# Reshaping an antibody Fv against MmpS5

The surface of mycobacterial MmpS5 covered by this antibody Fv consisted mostly of β-strands, with a few adjoining loops, and mixed hydrophobic side chains with polar and charged ones. All structures and binding changes described here were computed, and none was measured in the lab.

Target: GPLGSDDPEPFDPKVVTYEIFGTPGAVVDINYLDLDARTQRVNDVTLPWSITLSTTAPSALAHIVAQGNADHIGCRIIVDGELRVESVSTGVNAQTYCIEKSA

Starting Fv: VH: QVQLQESGPGLVKPSETLSLTCAVSGYFDFRDQLLGWIRQPPGKGLEWIGSIIGEDLPLYNPSLKSRVTISVDTSKNQFSLKLSSVTAADTAVYYCAGGQIVEMPLENWGQGTLVTVSS VL: QSVLTQPPSVSAAPGQKVTISCSGSSSNIGNGDWSWYQQLPGTAPKLLIYDNNKRPSGIPDRFSGSKSGTSATLGITGLQTGDEADYYCGTVDMIQPLVFGGGTKLEIK

Structure prediction before any mutation:
């Protein structure tokens, strides 16, 4: 590289995608952890929904919860392009959650 | 060292609301904690009532969720349980518990408090 | 009752080994991470095992955990009279994010 042959290579960023899916057009509330472990809230979201986050940390906690007036609701956590967690819940006011402790 | 302690009335009349508070002491950061309520009827097993992550992510046992509210008051280092429309089936020892969701969820438990639902 | 099945009791002599099983009753249960709790008589539960096989600080290595499919096993070796307690498994599912087994009473004879 431009800094010489012995320079350490930078870390590739870790990329995490949260997806919430379910009854098409359902309206839900979503709470997720960003990659600094801070809670982020998104209310009145129409399904499907997703967000992609990145960090230079070697690992991160990924966690998402969603609930709303849907017949079914599910979540996915995708880390560096690979599906790590998927969960689906059914029933009135079902809640879905996904957690990946070492994203 | 984190310590948890339940408080609230030990006797509740049928149809009323059971209300408990868990005080948290020691070094504690609500942002990365799972905080939960678990109950145990006398002589029976443990039943998860619900949890909250941070101060905003409540999750409730589906069998109870129509009657349960869990909330956090970070200014008082407390979180609470309200269970409405109680019956004798709600008689139990109620525990609060918590831990870092990254490592050991439910690492810390309160001592438990018996709540009896009776006229 | 509980959707996680544990034997209601197990017994063994001091110094022996015992295992306690926990299995899900449906395809939606047991796919998450397992935890185990010890409840000594008259006390609150205490975390023994998290993330299927990890021990909190202060838990001796004679306590072990493992996961296979939708089932989990707690192993206890070198049994001591102080191990007499109720033991609960816990896990996540798609309907109940924290589910406990019915509990297993360990008796030391």
């Amino acid at each position: 590289g431009p800094l010489g042959s012995d320079d350490p290579e930078p870390f590739d960023p870790k990329v995490v995608t949260y997806e919430i899916f379910g009854t098409p057009g359902a309206v839900v509330d979503i709470n997720y952890l960003d990659l600094d472990a801070r809670t982020q809230r998104v209310n009145d979201v129409t399904l499907p929904w997703s967000i992609t986050l990145s960090t230079t940390a070697p690992s991160a906690l990924a966690h998402i919860v969603a609930q709303g007036n849907a017949d079914h609701i599910g979540c996915r956590i995708i880390v560096d392009g690979e599906l790590r967690v998927e969960s689906v819940s059914t029933g009135v006011n079902a809640q879905t959650y996904c957690i990946e402790k070492s994203a | 060292q984190v310590q948890l302690q339940e408080s609230g009335p030990g006797l509740v009349k049928p149809s009323e609301t059971l209300s408990l508070t868990c005080a948290v002491s020691g070094y504690f950061d609500f942002r990365d904690q799972l905080l939960g309520w678990i109950r145990q009827p006398p002589g029976k097993g443990l039943e998860w009532i619900g949890s909250i992550i941070g101060e905003d992510l409540p999750l409730y046992n589906p069998s109870l969720k129509s009657r349960v509210t869990i909330s956090v008051d970070t200014s008082k280092n407390q979180f609470s349980l309200k269970l409405s429309s109680v019956t004798a089936a709600d008689t139990a020892v109620y525990y609060c518990a918590g831990g870092q969701i990254v490592e050991m969820p439910l690492e810390n438990w309160g001592q438990g408090t018996l709540v009896t639902v009776s006229s | 009752q509980s959707v996680l099945t544990q034997p209601p009791s197990v017994s063994a002599a001091p110094g022996q080994k015992v295992t306690i099983s926990c299995s899900g009753s449906s395809s939606n249960i047991g796919n998450g991470d397992w935890s185990w709790y010890q409840q000594l008589p008259g006390t609150a539960p205490k975390l023994l095992i998290y993330d299927n096989n990890k021990r909190p600080s202060g838990i001796p290595d004679r306590f072990s955990g493992s996961k296979s499919g939708t089932s989990a096993t707690l192993g206890i070796t070198g049994l001591q009279t102080g191990d007499e307690a109720d033991y609960y498994c816990g896990t996540v599912d798609m309907i109940q994010p924290l589910v406990f087994g019915g509990g297993t009473k360990l008796e030391i004879k």

Numbering is sequential along each chain rather than by an antibody scheme. Binder residues carry VH or VL, and all others belong to the target.

At the start, CDR-H2 lay against target N31, T39, R41, H63, V65, Q95 and Y97. CDR-H3 covered L61 and I99, CDR-L3 met S87 and Y97, and VL D51 formed a salt bridge with K101. Each design was compared with its parent, the best design up to that point.

## Design 1: VH E55→G + VH L57→V

Binding, given VH E55→G + VH L57→V, was predicted to drop. In CDR-H2, VH E55 had made no steady contact, while VH L57 had rested against target N31, H63 and V65. The variant could not be placed reliably on the target, so its contacts offered no explanation. The starting Fv remained the parent.

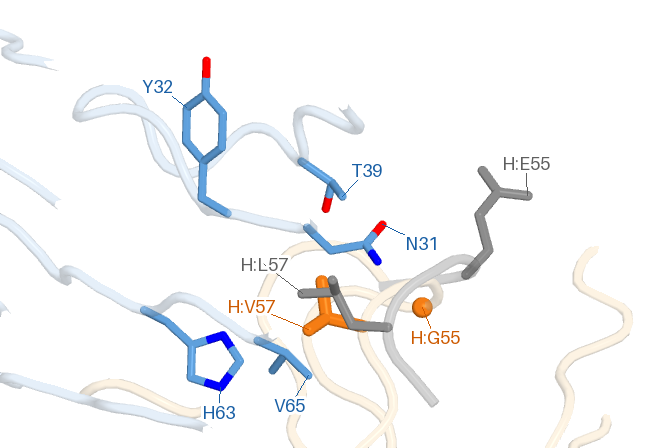
VH L57→V + VH E55→G, with old side chains gray, new ones orange, and target N31, Y32, T39, H63 and V65 blue. Here and below, any dashes link polar atoms that lie close in one sampled model; the text goes by what most predictions agree on, which may be fewer bonds.

## Design 2: VH F28→S + VL N31→R + VL V92→M

With VH F28→S + VL N31→R + VL V92→M applied, predicted binding was enhanced. In CDR-L3, VL V92 had leaned on target Y97, whereas the longer methionine reached I99, a suitable hydrophobic partner. In CDR-L1, VL R31 grazed E86 where the asparagine had no steady partner. VH position 28, in CDR-H1, held no lasting contact before or after. No replacement could be credited alone, and all three were carried forward.

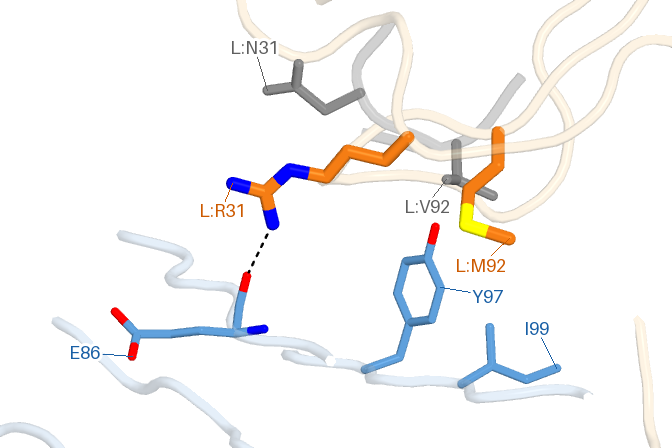
VL V92→M + VL N31→R beside target E86, Y97 and I99.

## Design 3: VH I53→F + VH D56→E + VH I101→F

In the models, VH I53→F + VH D56→E + VH I101→F appeared to boost binding. VH F53 kept the isoleucine's contact with target H63 and added L33. VH E56 gave up the aspartate's salt bridge with R41 to lie against N31 and hydrogen-bond to H63. In CDR-H3, VH F101 retained I99 but exchanged L61 for H63.

Backbone hydrogen bonds also appeared from VH E55 to R41 and from VH L57 to N31, suggesting that the replacements together seated CDR-H2 more snugly. This design became the parent.

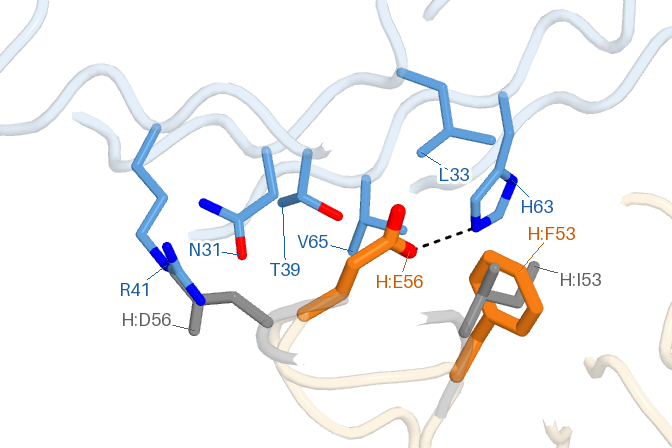
VH D56→E + VH I53→F beside target N31, L33, R41 and H63.

## Design 4: VL M94→S + VL I95→T

Engineered into the parent, VL M94→S + VL I95→T tightened predicted binding. VL M94 had packed against target S87 and made a backbone hydrogen bond to it, whereas serine only brushed S87, V88, S89 and Y97. VL I95 had skimmed S89 and Y97, and threonine skimmed just Y97. These contacts did not explain the gain, although small polar residues may suit a partly exposed stretch of CDR-L3. Both replacements were kept in the new parent.

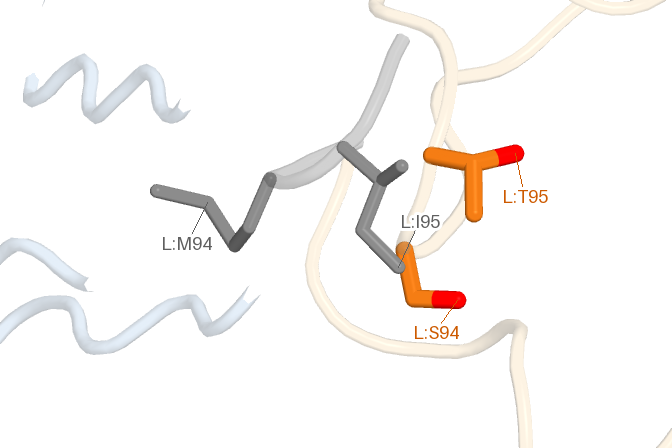
VL M94→S + VL I95→T, with the old binder laid onto the new pose.

## Design 5: VH E55→G + VH L57→V + VL Q96→N

Given VH E55→G + VH L57→V + VL Q96→N, computed binding fell sharply. Glycine lost the salt bridge and backbone hydrogen bond that VH E55 had made with target R41. VH V57 still met D29, N31 and V65 and added I30, but lacked the leucine's backbone bond to N31. In CDR-L3, VL N96 lost the glutamine's backbone bond to Y97. Both loops seemed less well anchored, and the parent stayed.

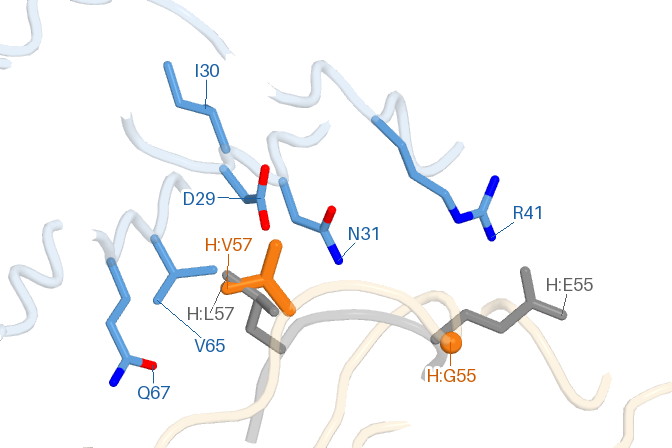
VH L57→V + VH E55→G beside target D29, I30, N31, R41 and V65.

## Design 6: VH G54→D + VH L57→V + VL Q96→N

With VH G54→D + VH L57→V + VL Q96→N in place, expected binding was greatly reduced. VH D54 gained a hydrogen bond and packing with target T39, where glycine had no steady contact. However, VH V57 kept only its backbone bond to N31, and VL N96 merely grazed Y97 instead of bonding to it. The new polar contact apparently could not offset those losses, and the design was dropped.

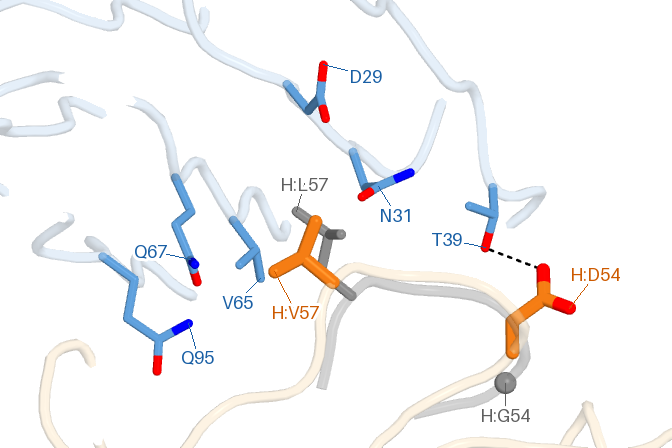
VH L57→V + VH G54→D beside target D29, N31, T39 and V65.

## Design 7: VH L59→D + VH V102→I

As modelled, VH L59→D + VH V102→I appeared to compromise binding severely. VH L59, in CDR-H2, had nestled against target V65, Q95 and Y97, while aspartate instead hydrogen-bonded to H63. The links from VH E55 to R41 also vanished. In CDR-H3, VH I102 met L61 as the valine had. Putting a charge on a largely hydrophobic patch was the likelier cause, though it was not isolated. The parent was retained.

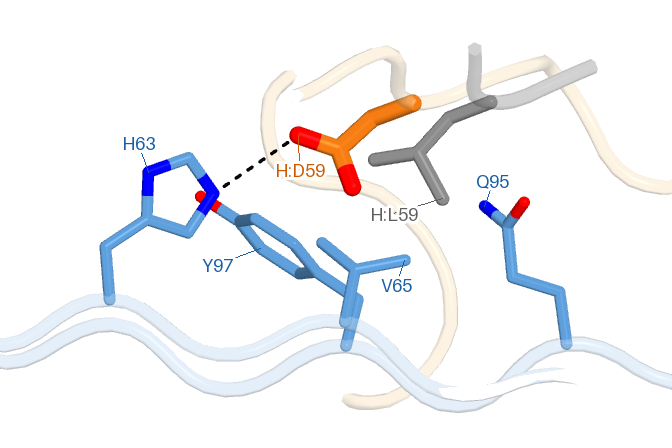
VH L59→D beside target H63, V65, Q95 and Y97.

## Design 8: VH E55→G + VH L57→V

Built into the current parent, VH E55→G + VH L57→V greatly loosened predicted binding. VH G55 again let go of target R41, while VH V57 touched N31 and V65 but lost D29 and the backbone bond to N31. VH P58 also lost its backbone bond to Q95. The pair was thus costly even without the VL replacement of design 5, and it was discarded.

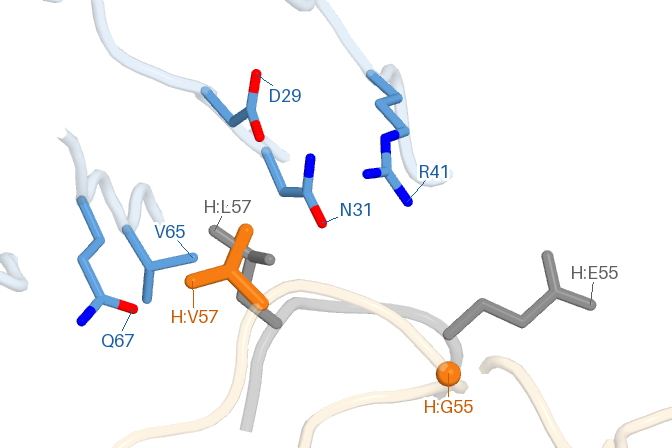
VH L57→V + VH E55→G beside target D29, N31, R41, V65 and Q67.

## Design 9: VH E55→T + VH P58→T + VH F101→G

Predicted binding, given VH E55→T + VH P58→T + VH F101→G, stayed about level. VH T55 lost the bonds to target R41, VH T58 preserved the proline's backbone bond to Q95, and VH G101 gave up H63 and I99. Neighbours may have compensated, since VH E56 took over the R41 salt bridge and VH L57 reached T39 and H63. With no clear gain, the parent stayed.

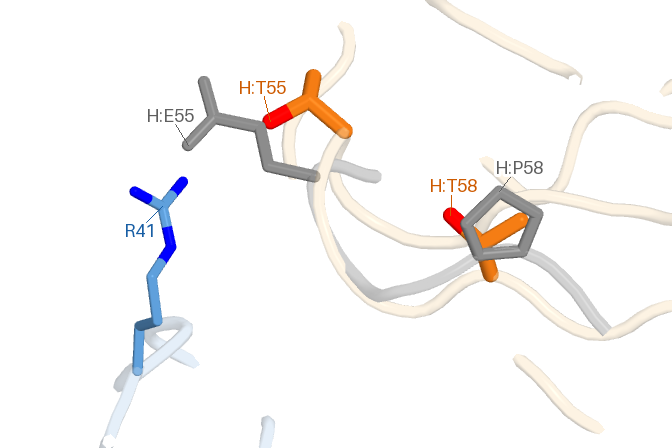
VH P58→T + VH E55→T beside target R41.

## Design 10: VH G54→D + VH L57→V

With VH G54→D + VH L57→V applied, modelled binding was much weaker. VH D54 again hydrogen-bonded to target T39. VH V57 kept the backbone bond to N31 but packed only against Q67, leaving the leucine's site, and VH E55 lost its salt bridge with R41. Keeping VL Q96 therefore did not rescue the VH pair from design 6, and neither replacement was adopted.

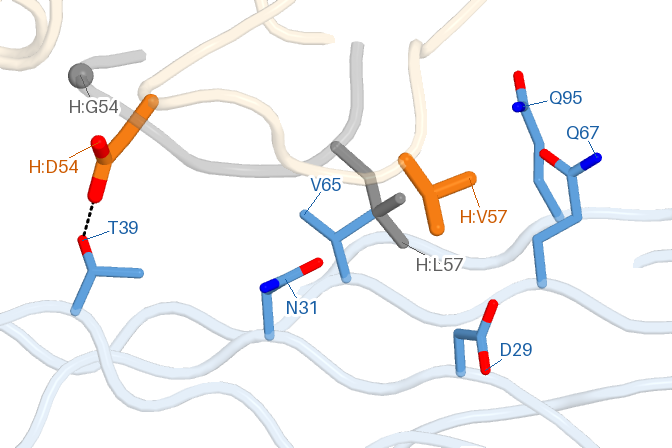
VH L57→V + VH G54→D beside target N31, T39, V65 and Q67.

## Design 11: VH Q33→K + VH E56→G + VH L57→V

By the predictions, VH Q33→K + VH E56→G + VH L57→V appeared to compromise binding. VH position 33, in CDR-H1, had no steady partner with either residue. VH G56 made a backbone bond to target R41 but surrendered the glutamate's contacts with N31, T39 and H63. VH V57 kept its packing and added I30, yet lost the backbone bond to N31. The loop may have become less firmly seated, and the parent was kept.

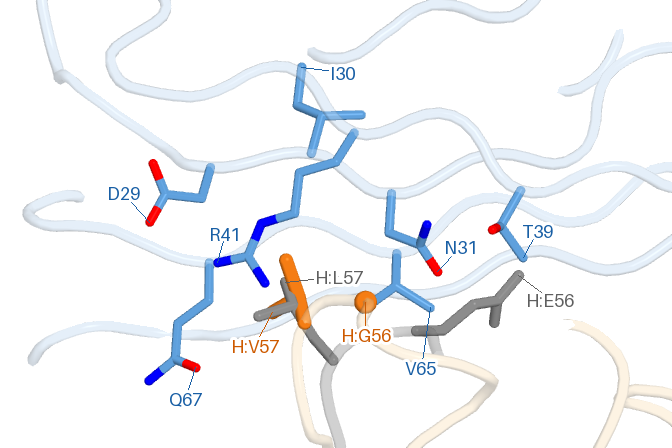
VH L57→V + VH E56→G beside target I30, N31, T39, R41 and V65.

## Design 12: VH F53→L + VL S94→G + VL T95→I

Introduced into the parent, VH F53→L + VL S94→G + VL T95→I loosened computed binding. VH L53 lay against target H63, whereas the parent's ring had met L33. VL G94 gained a backbone bond to S87, and VL I95 brushed S87 and S89 rather than Y97. Both VL D93 and VL Q96 lost their backbone bonds to Y97, suggesting that CDR-L3 had slipped. The design was set aside.

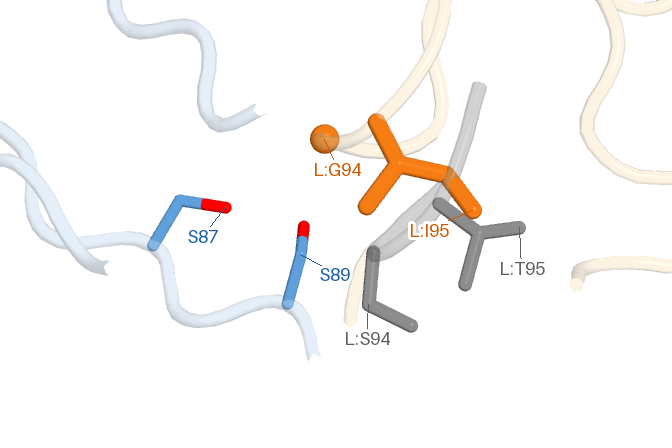
VL S94→G + VL T95→I beside target S87 and S89.

## Design 13: VH F53→Y + VH V102→D + VL P97→V

Binding, given VH F53→Y + VH V102→D + VL P97→V, was predicted to drop steeply. VH Y53 met target H63 instead of L33, and VH D102 traded hydrophobic contact with L61 for a salt bridge with K101. In CDR-L3, VL P97 had rested on Y97, but valine only skimmed Q95. The whole Fv adopted a different pose, making the cause hard to assign. The parent stayed.

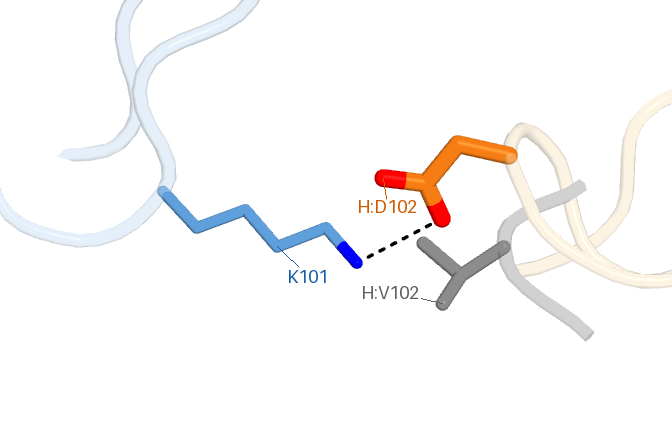
VH V102→D beside target K101, with the old binder laid onto the new pose.

## Design 14: VL M92→Q + VL D93→V + VL Q96→M

With VL M92→Q + VL D93→V + VL Q96→M applied, predicted binding was strongly reduced. VL Q92 lost the methionine's faint contact with target I99, while VL V93 and VL M96 preserved the backbone bonds to Y97. These small local changes did not explain the result. The effect may have been indirect, as VH E55 released R41 and VH E56 switched from H63 to R41. None of the replacements was kept.

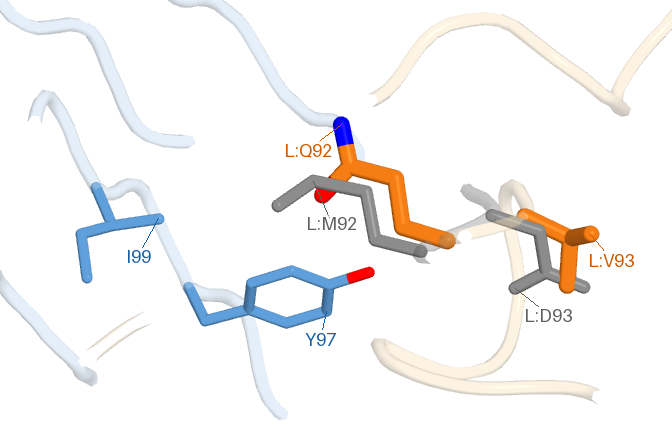
VL M92→Q + VL D93→V beside target Y97 and I99.

## Design 15: VH E56→G + VH L57→V

In the models, VH E56→G + VH L57→V appeared to compromise binding heavily. VH G56 only grazed target N31 and R41, losing T39 and the hydrogen bond to H63. VH V57 spread its packing to I30 and Q67 but lost the backbone bond to N31, and VH P58 lost its bond to Q95. Wider contact apparently did not substitute for these bonds, and the parent stood.

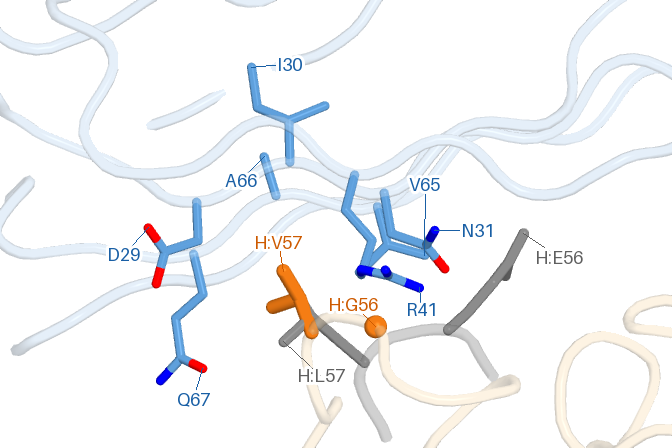
VH L57→V + VH E56→G beside target I30, N31, R41, V65 and Q67.

## What MmpS5 wants from a binder

The best overall was design 4, which combined the replacements of designs 2, 3 and 4. It was predicted to bind far better than the starting Fv, with moderate confidence in the modelled interface.

Final Fv: VH: QVQLQESGPGLVKPSETLSLTCAVSGYSDFRDQLLGWIRQPPGKGLEWIGSIFGEELPLYNPSLKSRVTISVDTSKNQFSLKLSSVTAADTAVYYCAGGQFVEMPLENWGQGTLVTVSS VL: QSVLTQPPSVSAAPGQKVTISCSGSSSNIGRGDWSWYQQLPGTAPKLLIYDNNKRPSGIPDRFSGSKSGTSATLGITGLQTGDEADYYCGTMDSTQPLVFGGGTKLEIK

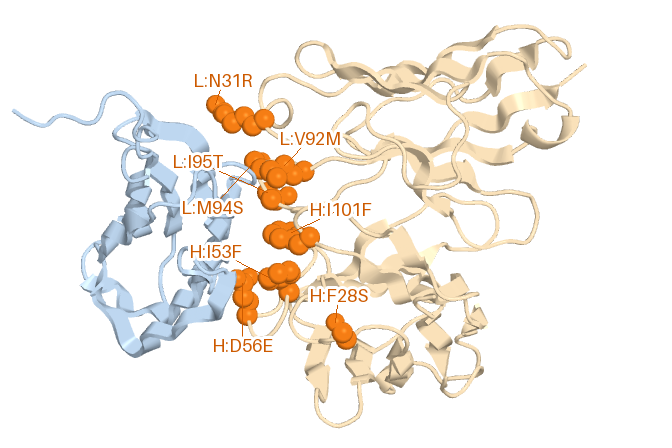
The final complex, with the target pale blue, the binder pale orange and side chains that differ from the start as orange spheres.

The predictions favored a CDR-H2 that combined hydrophobic packing with backbone hydrogen bonds to target N31, R41 and Q95. Aromatic VH F53 covered L33, VH L57 lay on D29, N31 and V65, and VH L59 met V65, Q95 and Y97. Glutamates at VH positions 55 and 56 engaged R41 and H63, respectively.

Elsewhere they favored hydrophobic VH V102 on L61, acidic VL D33 and VL D51 beside K101, and a CDR-L3 holding Y97 through VL P97 and backbone bonds from VL D93 and VL Q96, with small polar residues at VL positions 94 and 95. VH E55 and VH F101 were replaceable in one combination, so neither seemed essential.

The predictions argued against valine at VH position 57, which was never tested alone but lost in every combination, whether with glycine at VH position 55 or 56 or with aspartate at VH position 54. They also disfavored designs that put aspartate in place of hydrophobic VH L59 or VH V102, even when a new hydrogen bond or salt bridge formed.